The target is a DUF2023 domain-containing protein from Bacteroidales, possibly a single domain of it: MRVFFHLIYEYKKGVRSLVLCTLPGEYEDKVRWKLGKNSINYKISHLKNGNINVFFGKEECLLVANAICGDKPLNLLTPEEDFILGILLGYSVCEQCNRYSKRQKKSINTLCLA

The starting design is a 63-residue minibinder: GLTPEEREELRDYLEAVRAVRRYLAENPLPASAAAVFEGLQRRIDREDELIREEFARRRRARQ

Predicted structure:
Amino acid sequence: MRVFFHLIYEYKKGVRSLVLCTLPGEYEDKVRWKLGKNSINYKISHLKNGNINVFFGKEECLLVANAICGDKPLNLLTPEEDFILGILLGYSVCEQCNRYSKRQKKSINTLCLA
Amino acid sequence: GLTPEEREELRDYLEAVRAVRRYLAENPLPASAAAVFEGLQRRIDREDELIREEFARRRRARQ
Repeated sequence: MRVFFHLIYEYKKGVRSLVLCTLPGEYEDKVRWKLGKNSINYKISHLKNGNINVFFGKEECLLVANAICGDKPLNLLTPEEDFILGILLGYSVCEQCNRYSKRQKKSINTLCLA
Repeated sequence: GLTPEEREELRDYLEAVRAVRRYLAENPLPASAAAVFEGLQRRIDREDELIREEFARRRRARQ
């Protein structure tokens, strides 16, 4: 829960536009209450292992994330879907290019310019 | 010129950018997400420019 509260803090400061947090399913009610109290848009997905994925952020970002991911497990996203989601979550294009190449060729590619 | 490793890195990067641009062209986002879409395109274009400039610089440095 400390990580979740910190992510809410970062979102409210404008550091992030879309946040993904994975939590034990037992926290679902607290998560819904906390995000609702702060008037933050969210979507919760239930995982087979009993955890939940919590997306929260700007409505437009949630719409894009939902269009890309829908209800499918994140490990089943195509390399392109995974790339775009990473950009929405605040990762650099270079980081996503490296991640994309690893998934396509299962090889290690070097860093981007920063 | 670039080393073989550097040529592969550049190829991988350009293939990733091309594939993602194709995906976005084939899967238009809702109009309500236009600002997010434009932001994605701008970030991709900016990084593509920076990477191409870096590899051009490396190519010159190695003759």

The binder lays two helices against a largely helical site. There the target offers nonpolar side chains, including V64, F83, I84, I87, L88, V93 and C97, alongside the charged E60, E80, E81 and K105. All structures and binding changes here are computed, not measured in the lab. Each step makes one or more swaps in the incumbent, the best design so far.

Problem: Binder Y13, in helix 1, touches target C97, and E47, in helix 2, touches target V93. Would Y to I at position 13 and E to W at position 47 leave binding unaffected?

Solution: No, predicted binding drops. The variant has no reliable placement. Tryptophan may be too bulky here, but either swap could be responsible.

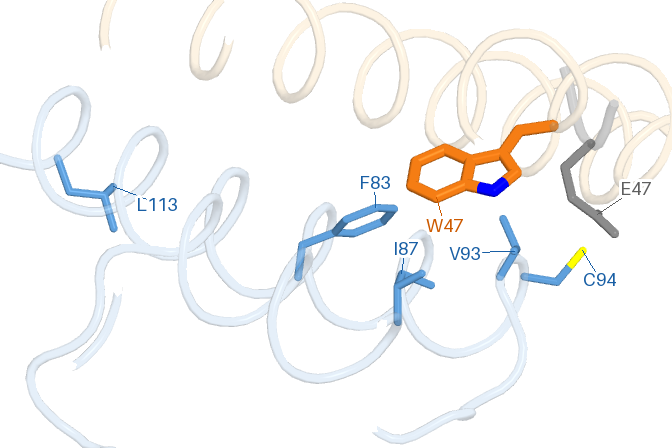
E to W at position 47 near target V93 and C94, with the old side chain gray, the new one orange and target residues blue. In every panel, a dashed line is a polar contact in that particular model; the description keeps to bonds found in a majority of the models.

Problem: Binder V20 rests against target F83 and I84, while R43 hydrogen-bonds to the target backbone at I87 and Y91. Should V to S at position 20 with R to M at position 43 improve the binder?

Solution: No, expect a steep decline. The binding geometry is uncertain. Methionine cannot make arginine's hydrogen bonds, and serine brings a hydroxyl to a nonpolar patch, so both may contribute.

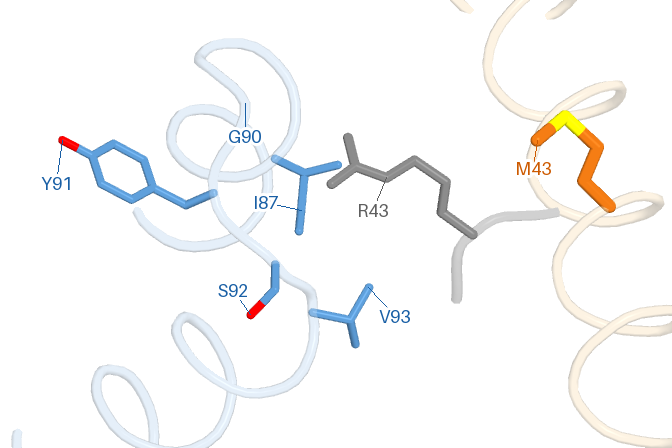
R to M at position 43, overlaid on the earlier pose, near target I87 and Y91.

Problem: Binder D12 touches target S101 and forms a salt bridge with K105; binder A16 meets target C97 and Y100. Claim: D to S at position 12 with A to T at position 16 beats the incumbent. Agree or disagree?

Solution: Disagree; modelled binding is weaker, with no dependable pose. A lost charge pair and crowding by threonine are both plausible causes.

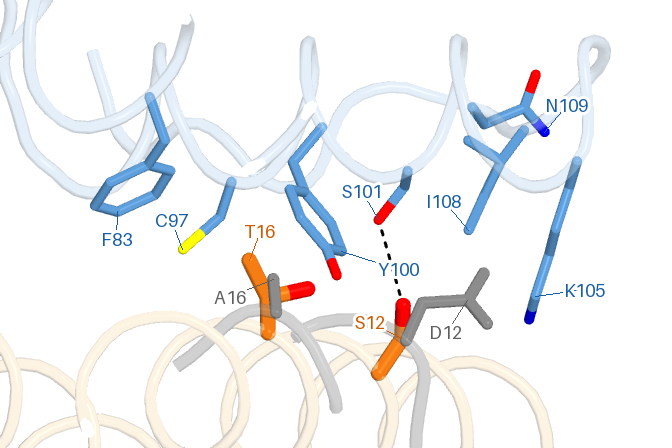
D to S at position 12 and A to T at position 16, near target C97, Y100 and K105.

Problem: Binder Y23 lies against target E80, E81 and I84, and E54 against target L113. Is binding indifferent to Y to L at position 23 with E to Y at position 54?

Solution: No, it is predicted to fall. The new contacts are unresolved. Leucine may cover less surface than the ring, though the pair hides each swap's share.

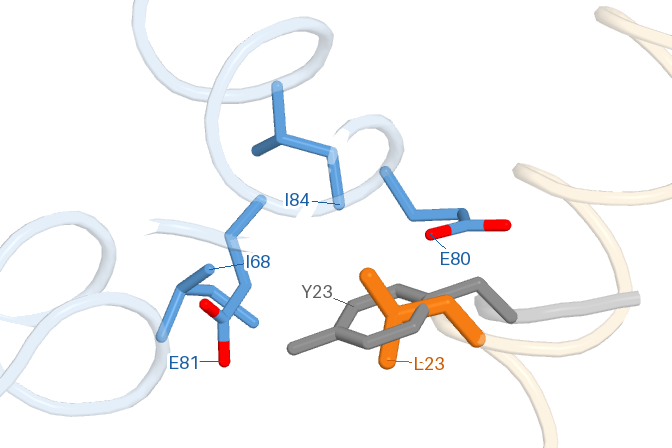
Y to L at position 23, near target E80, E81 and I84.

Problem: Binder V36, in helix 2, contacts target E60, C61 and V64. If we introduce V to R at position 36, should we expect improvement?

Solution: No, expect no meaningful change. Arginine keeps target E60 and C61 but gives up V64, and no salt bridge appears. Elsewhere, binder Y23 gains a hydrogen bond to target E81, so small gains and losses may cancel.

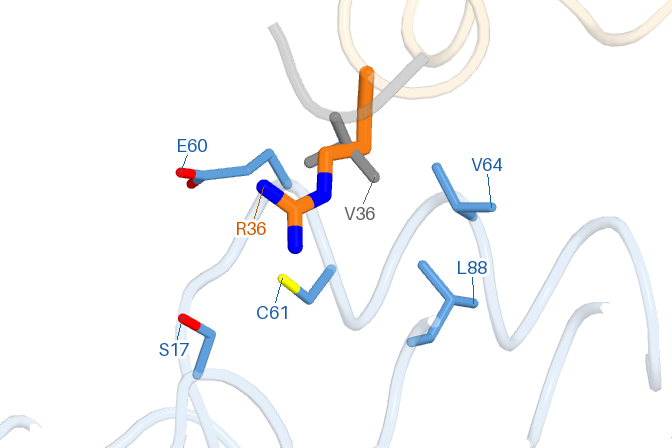
V to R at position 36, near target E60, C61 and V64.

Problem: Binder E54 touches target L113 from late in helix 2. Claim: E to M at position 54 makes a better binder. Agree or disagree?

Solution: Disagree; predicted binding is about equal. Methionine finds no lasting partner, which suggests that the contact with target L113 matters little.

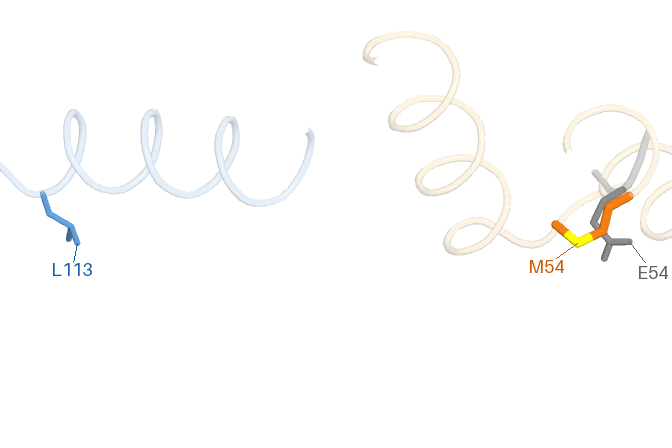
E to M at position 54, near target L113.

Problem: Binder L24 leans on target I84, while L50 only grazes target L113. Would L to D at position 24 with L to F at position 50 leave binding unchanged?

Solution: No, computed binding drops sharply, and no clear pose emerges. Placing a charge against isoleucine is probably costly, although the phenylalanine cannot be cleared of blame.

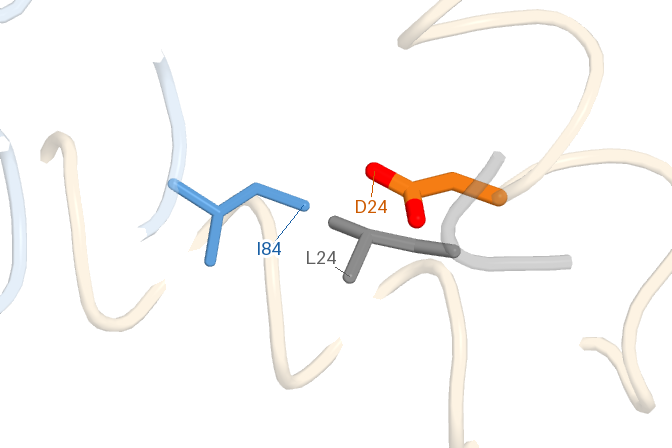
L to D at position 24, overlaid on the earlier pose, near target I84.

Problem: Binder A16 sits against target C97 and Y100. Should A to E at position 16 help?

Solution: No, expect a large decline, this time from a single swap. The pose is uncertain, but a space that suits a methyl group probably cannot take a longer, charged side chain.

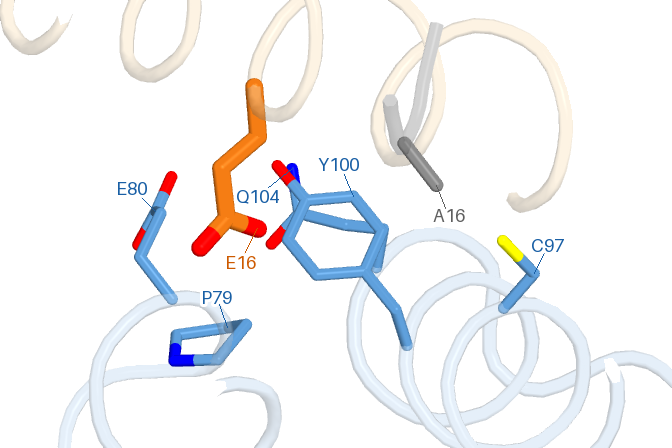
A to E at position 16, overlaid on the earlier pose, near target C97 and Y100.

Problem: Binder D12 pairs with target K105, and A33, in the binder's loop, brushes target E60 and V64. Claim: D to N at position 12 with A to R at position 33 outdoes the incumbent. Agree or disagree?

Solution: Disagree; it is predicted to bind worse. Asparagine lacks the charge for a salt bridge, but without a trustworthy pose the contacts cannot settle the cause.

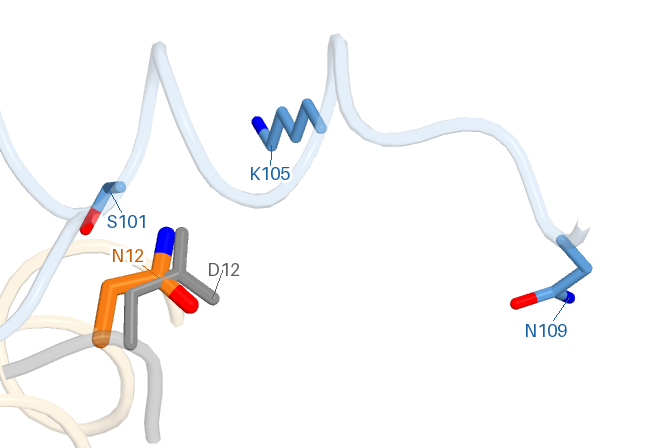
D to N at position 12, near target S101 and K105.

Problem: The incumbent is still the starting design, whose V20 meets target F83 and I84. Is it true that V to G at position 20 would leave binding unaffected?

Solution: No, predicted binding rises greatly, and this variant becomes the incumbent. Glycine hardly reaches either residue, yet binder Y13 gains contact with target C94 and a hydrogen bond to N98, and binder R43 reaches target V93. Glycine usually destabilizes a helix, but removing bulk here may let the whole binder seat better. The earlier serine is also small, but it is polar and comes paired with the loss of R43.

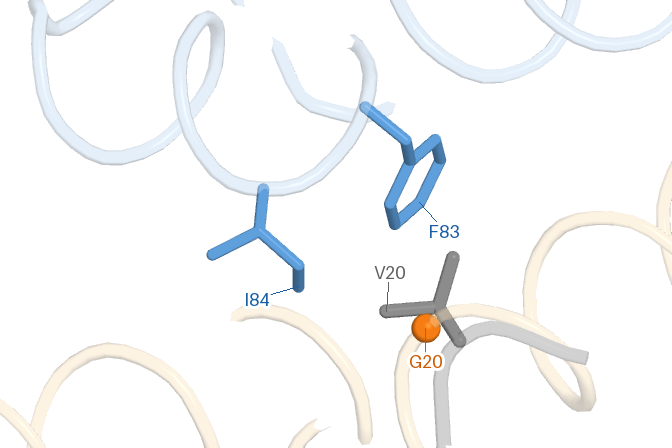
V to G at position 20, near target F83 and I84.

Problem: Binder D12 still pairs with target K105, and Y23 still covers target E80, E81 and I84. Should we expect improvement from D to N at position 12 with Y to M at position 23?

Solution: No, expect much weaker binding, with no settled placement. Both a charge and an aromatic ring disappear, and either loss could matter.

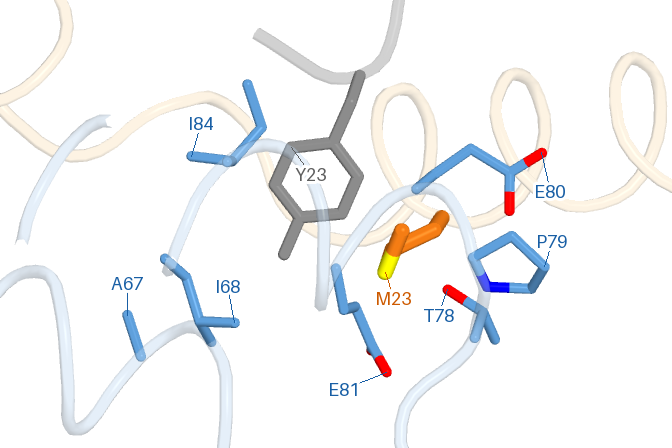
Y to M at position 23, overlaid on the earlier pose, near target E80, E81 and I84.

Problem: Binder Y23 adjoins the acidic target E80 and E81, and E47 touches target V93 and C94. Claim: Y to R at position 23 with E to K at position 47 binds better. Agree or disagree?

Solution: Disagree; modelled binding is far worse and the pose unreliable. A complementary charge may be no substitute for the ring's packing, though the lysine may also hurt.

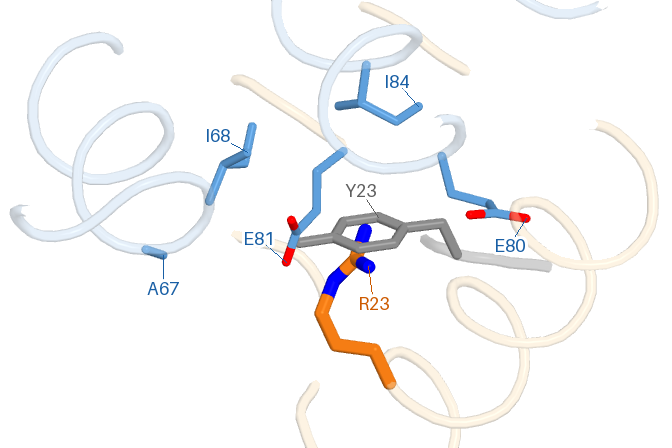
Y to R at position 23, overlaid on the earlier pose, near target E80 and E81.

Problem: Binder Y23 spans target E80, E81 and I84. Would Y to L at position 23, on its own, leave binding intact?

Solution: No, predicted binding falls steeply. The new contacts cannot be assigned, but hydrophobicity alone seems insufficient. A need for tyrosine's broad ring, and perhaps its hydroxyl, also fits the methionine and arginine results.

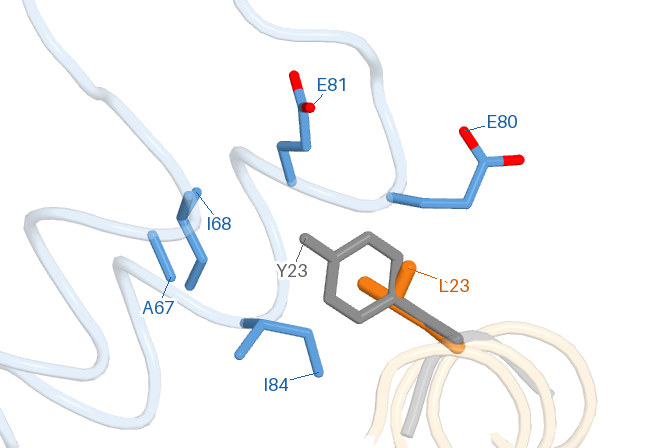
Y to L at position 23, near target I68, E80, E81 and I84.

Problem: Binder E47 lies against target V93 and C94. If we introduce E to V at position 47, should the binder improve?

Solution: No, expect a decline. Valine keeps only V93, while binder R43 loses target V93 and binder I44 loses target F83. Branching close to the backbone may disturb how helix 2 sits.

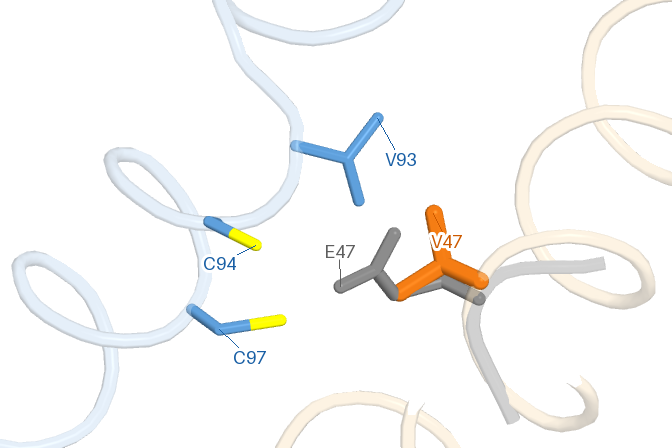
E to V at position 47, near target V93, C94 and C97.

Problem: Binder V17 scarcely reaches target C97, and E47 meets target V93 and C94. Claim: V to M at position 17 with E to A at position 47 beats the incumbent. Agree or disagree?

Solution: Agree; predicted binding improves, and both swaps join G20 in the incumbent. Binder M17 now presses against target C97, A47 retains target V93, and I51 gains target C94. Methionine's reach and alanine's compact, helix-friendly shape may both help, but neither is tested alone.

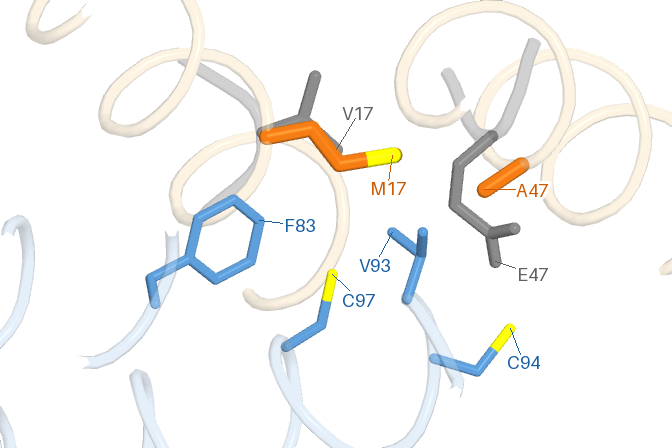
V to M at position 17 and E to A at position 47, near target V93, C94 and C97.

Problem: Binder D12 contacts target S101 and K105, and L29, in the loop, touches target V64. Would D to N at position 12 with L to W at position 29 leave binding unaffected?

Solution: Yes, computed binding is essentially unchanged, and the incumbent stays. Tryptophan adds target A67 and I68, but target K105 loses its salt bridges to binder positions 8 and 12. Extra packing may offset the lost charge pairs.

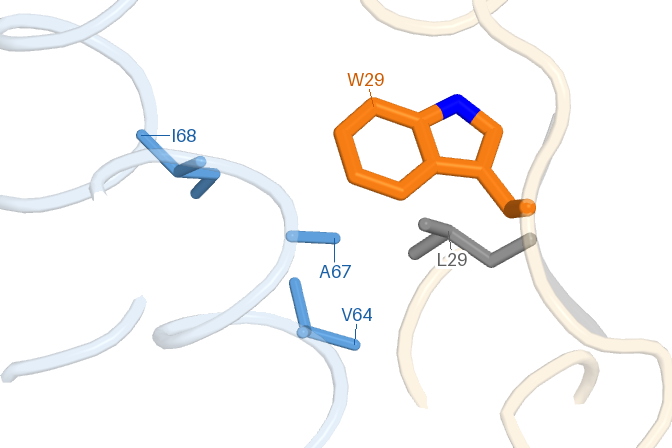
L to W at position 29, near target V64, A67 and I68.

Problem: Binder Y13 rests on target C94 and C97, and L40 on target I87 and L88. Should Y to H at position 13 with L to F at position 40 improve the binder?

Solution: No, expect weaker binding. Histidine keeps target C97 and hydrogen-bonds to N98 but loses C94. Phenylalanine adds target V64 and I84, while binder I44 loses target F83. Either swap may spoil the fit despite the added contacts.

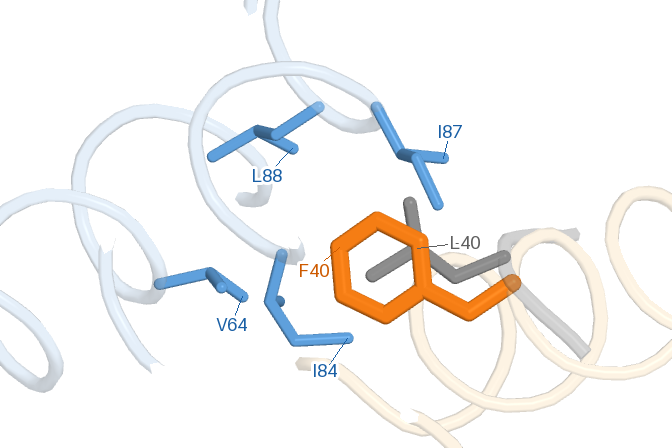
L to F at position 40, near target V64, I84, I87 and L88.

The best design carries G20, M17 and A47, and is predicted to bind far better than the start: GLTPEEREELRDYLEAMRAGRRYLAENPLPASAAAVFEGLQRRIDRADELIREEFARRRRARQ

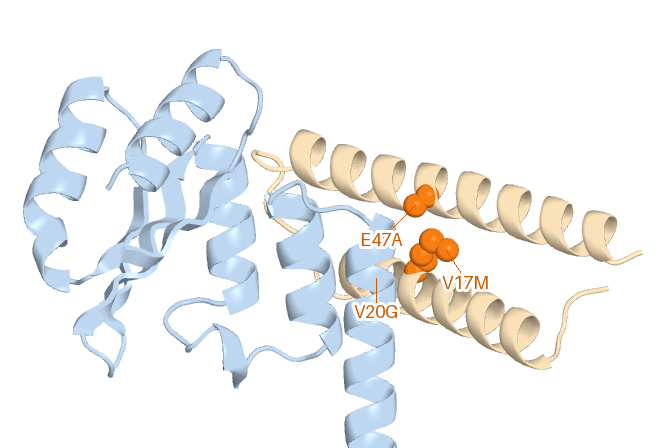
The final complex, with the target pale blue, the binder pale orange and the side chains that differ from the start as orange spheres.

What does this target want? Along binder helix 1, the predictions favor tyrosine at 23 against target E80, E81 and I84, a small alanine at 16 against target C97 and Y100, and glycine at 20 opposite target F83 and I84. Single swaps support each of these choices.

Paired swaps give softer support to the rest: Y13 and M17 around target C97, nonpolar L24 on target I84, L40 on target I87 and L88, R43 bonding to the target backbone, and compact A47 beside target V93. An acid at binder position 12 suits target K105, though packing elsewhere may compensate for its loss. Binder positions 36 and 54 look more forgiving.

The predictions argue against acids at binder positions 16 and probably 24, valine at 20 or 47, and giving up the tyrosine at 23. Overall they favor a close fit of both helices, which sometimes calls for a smaller side chain.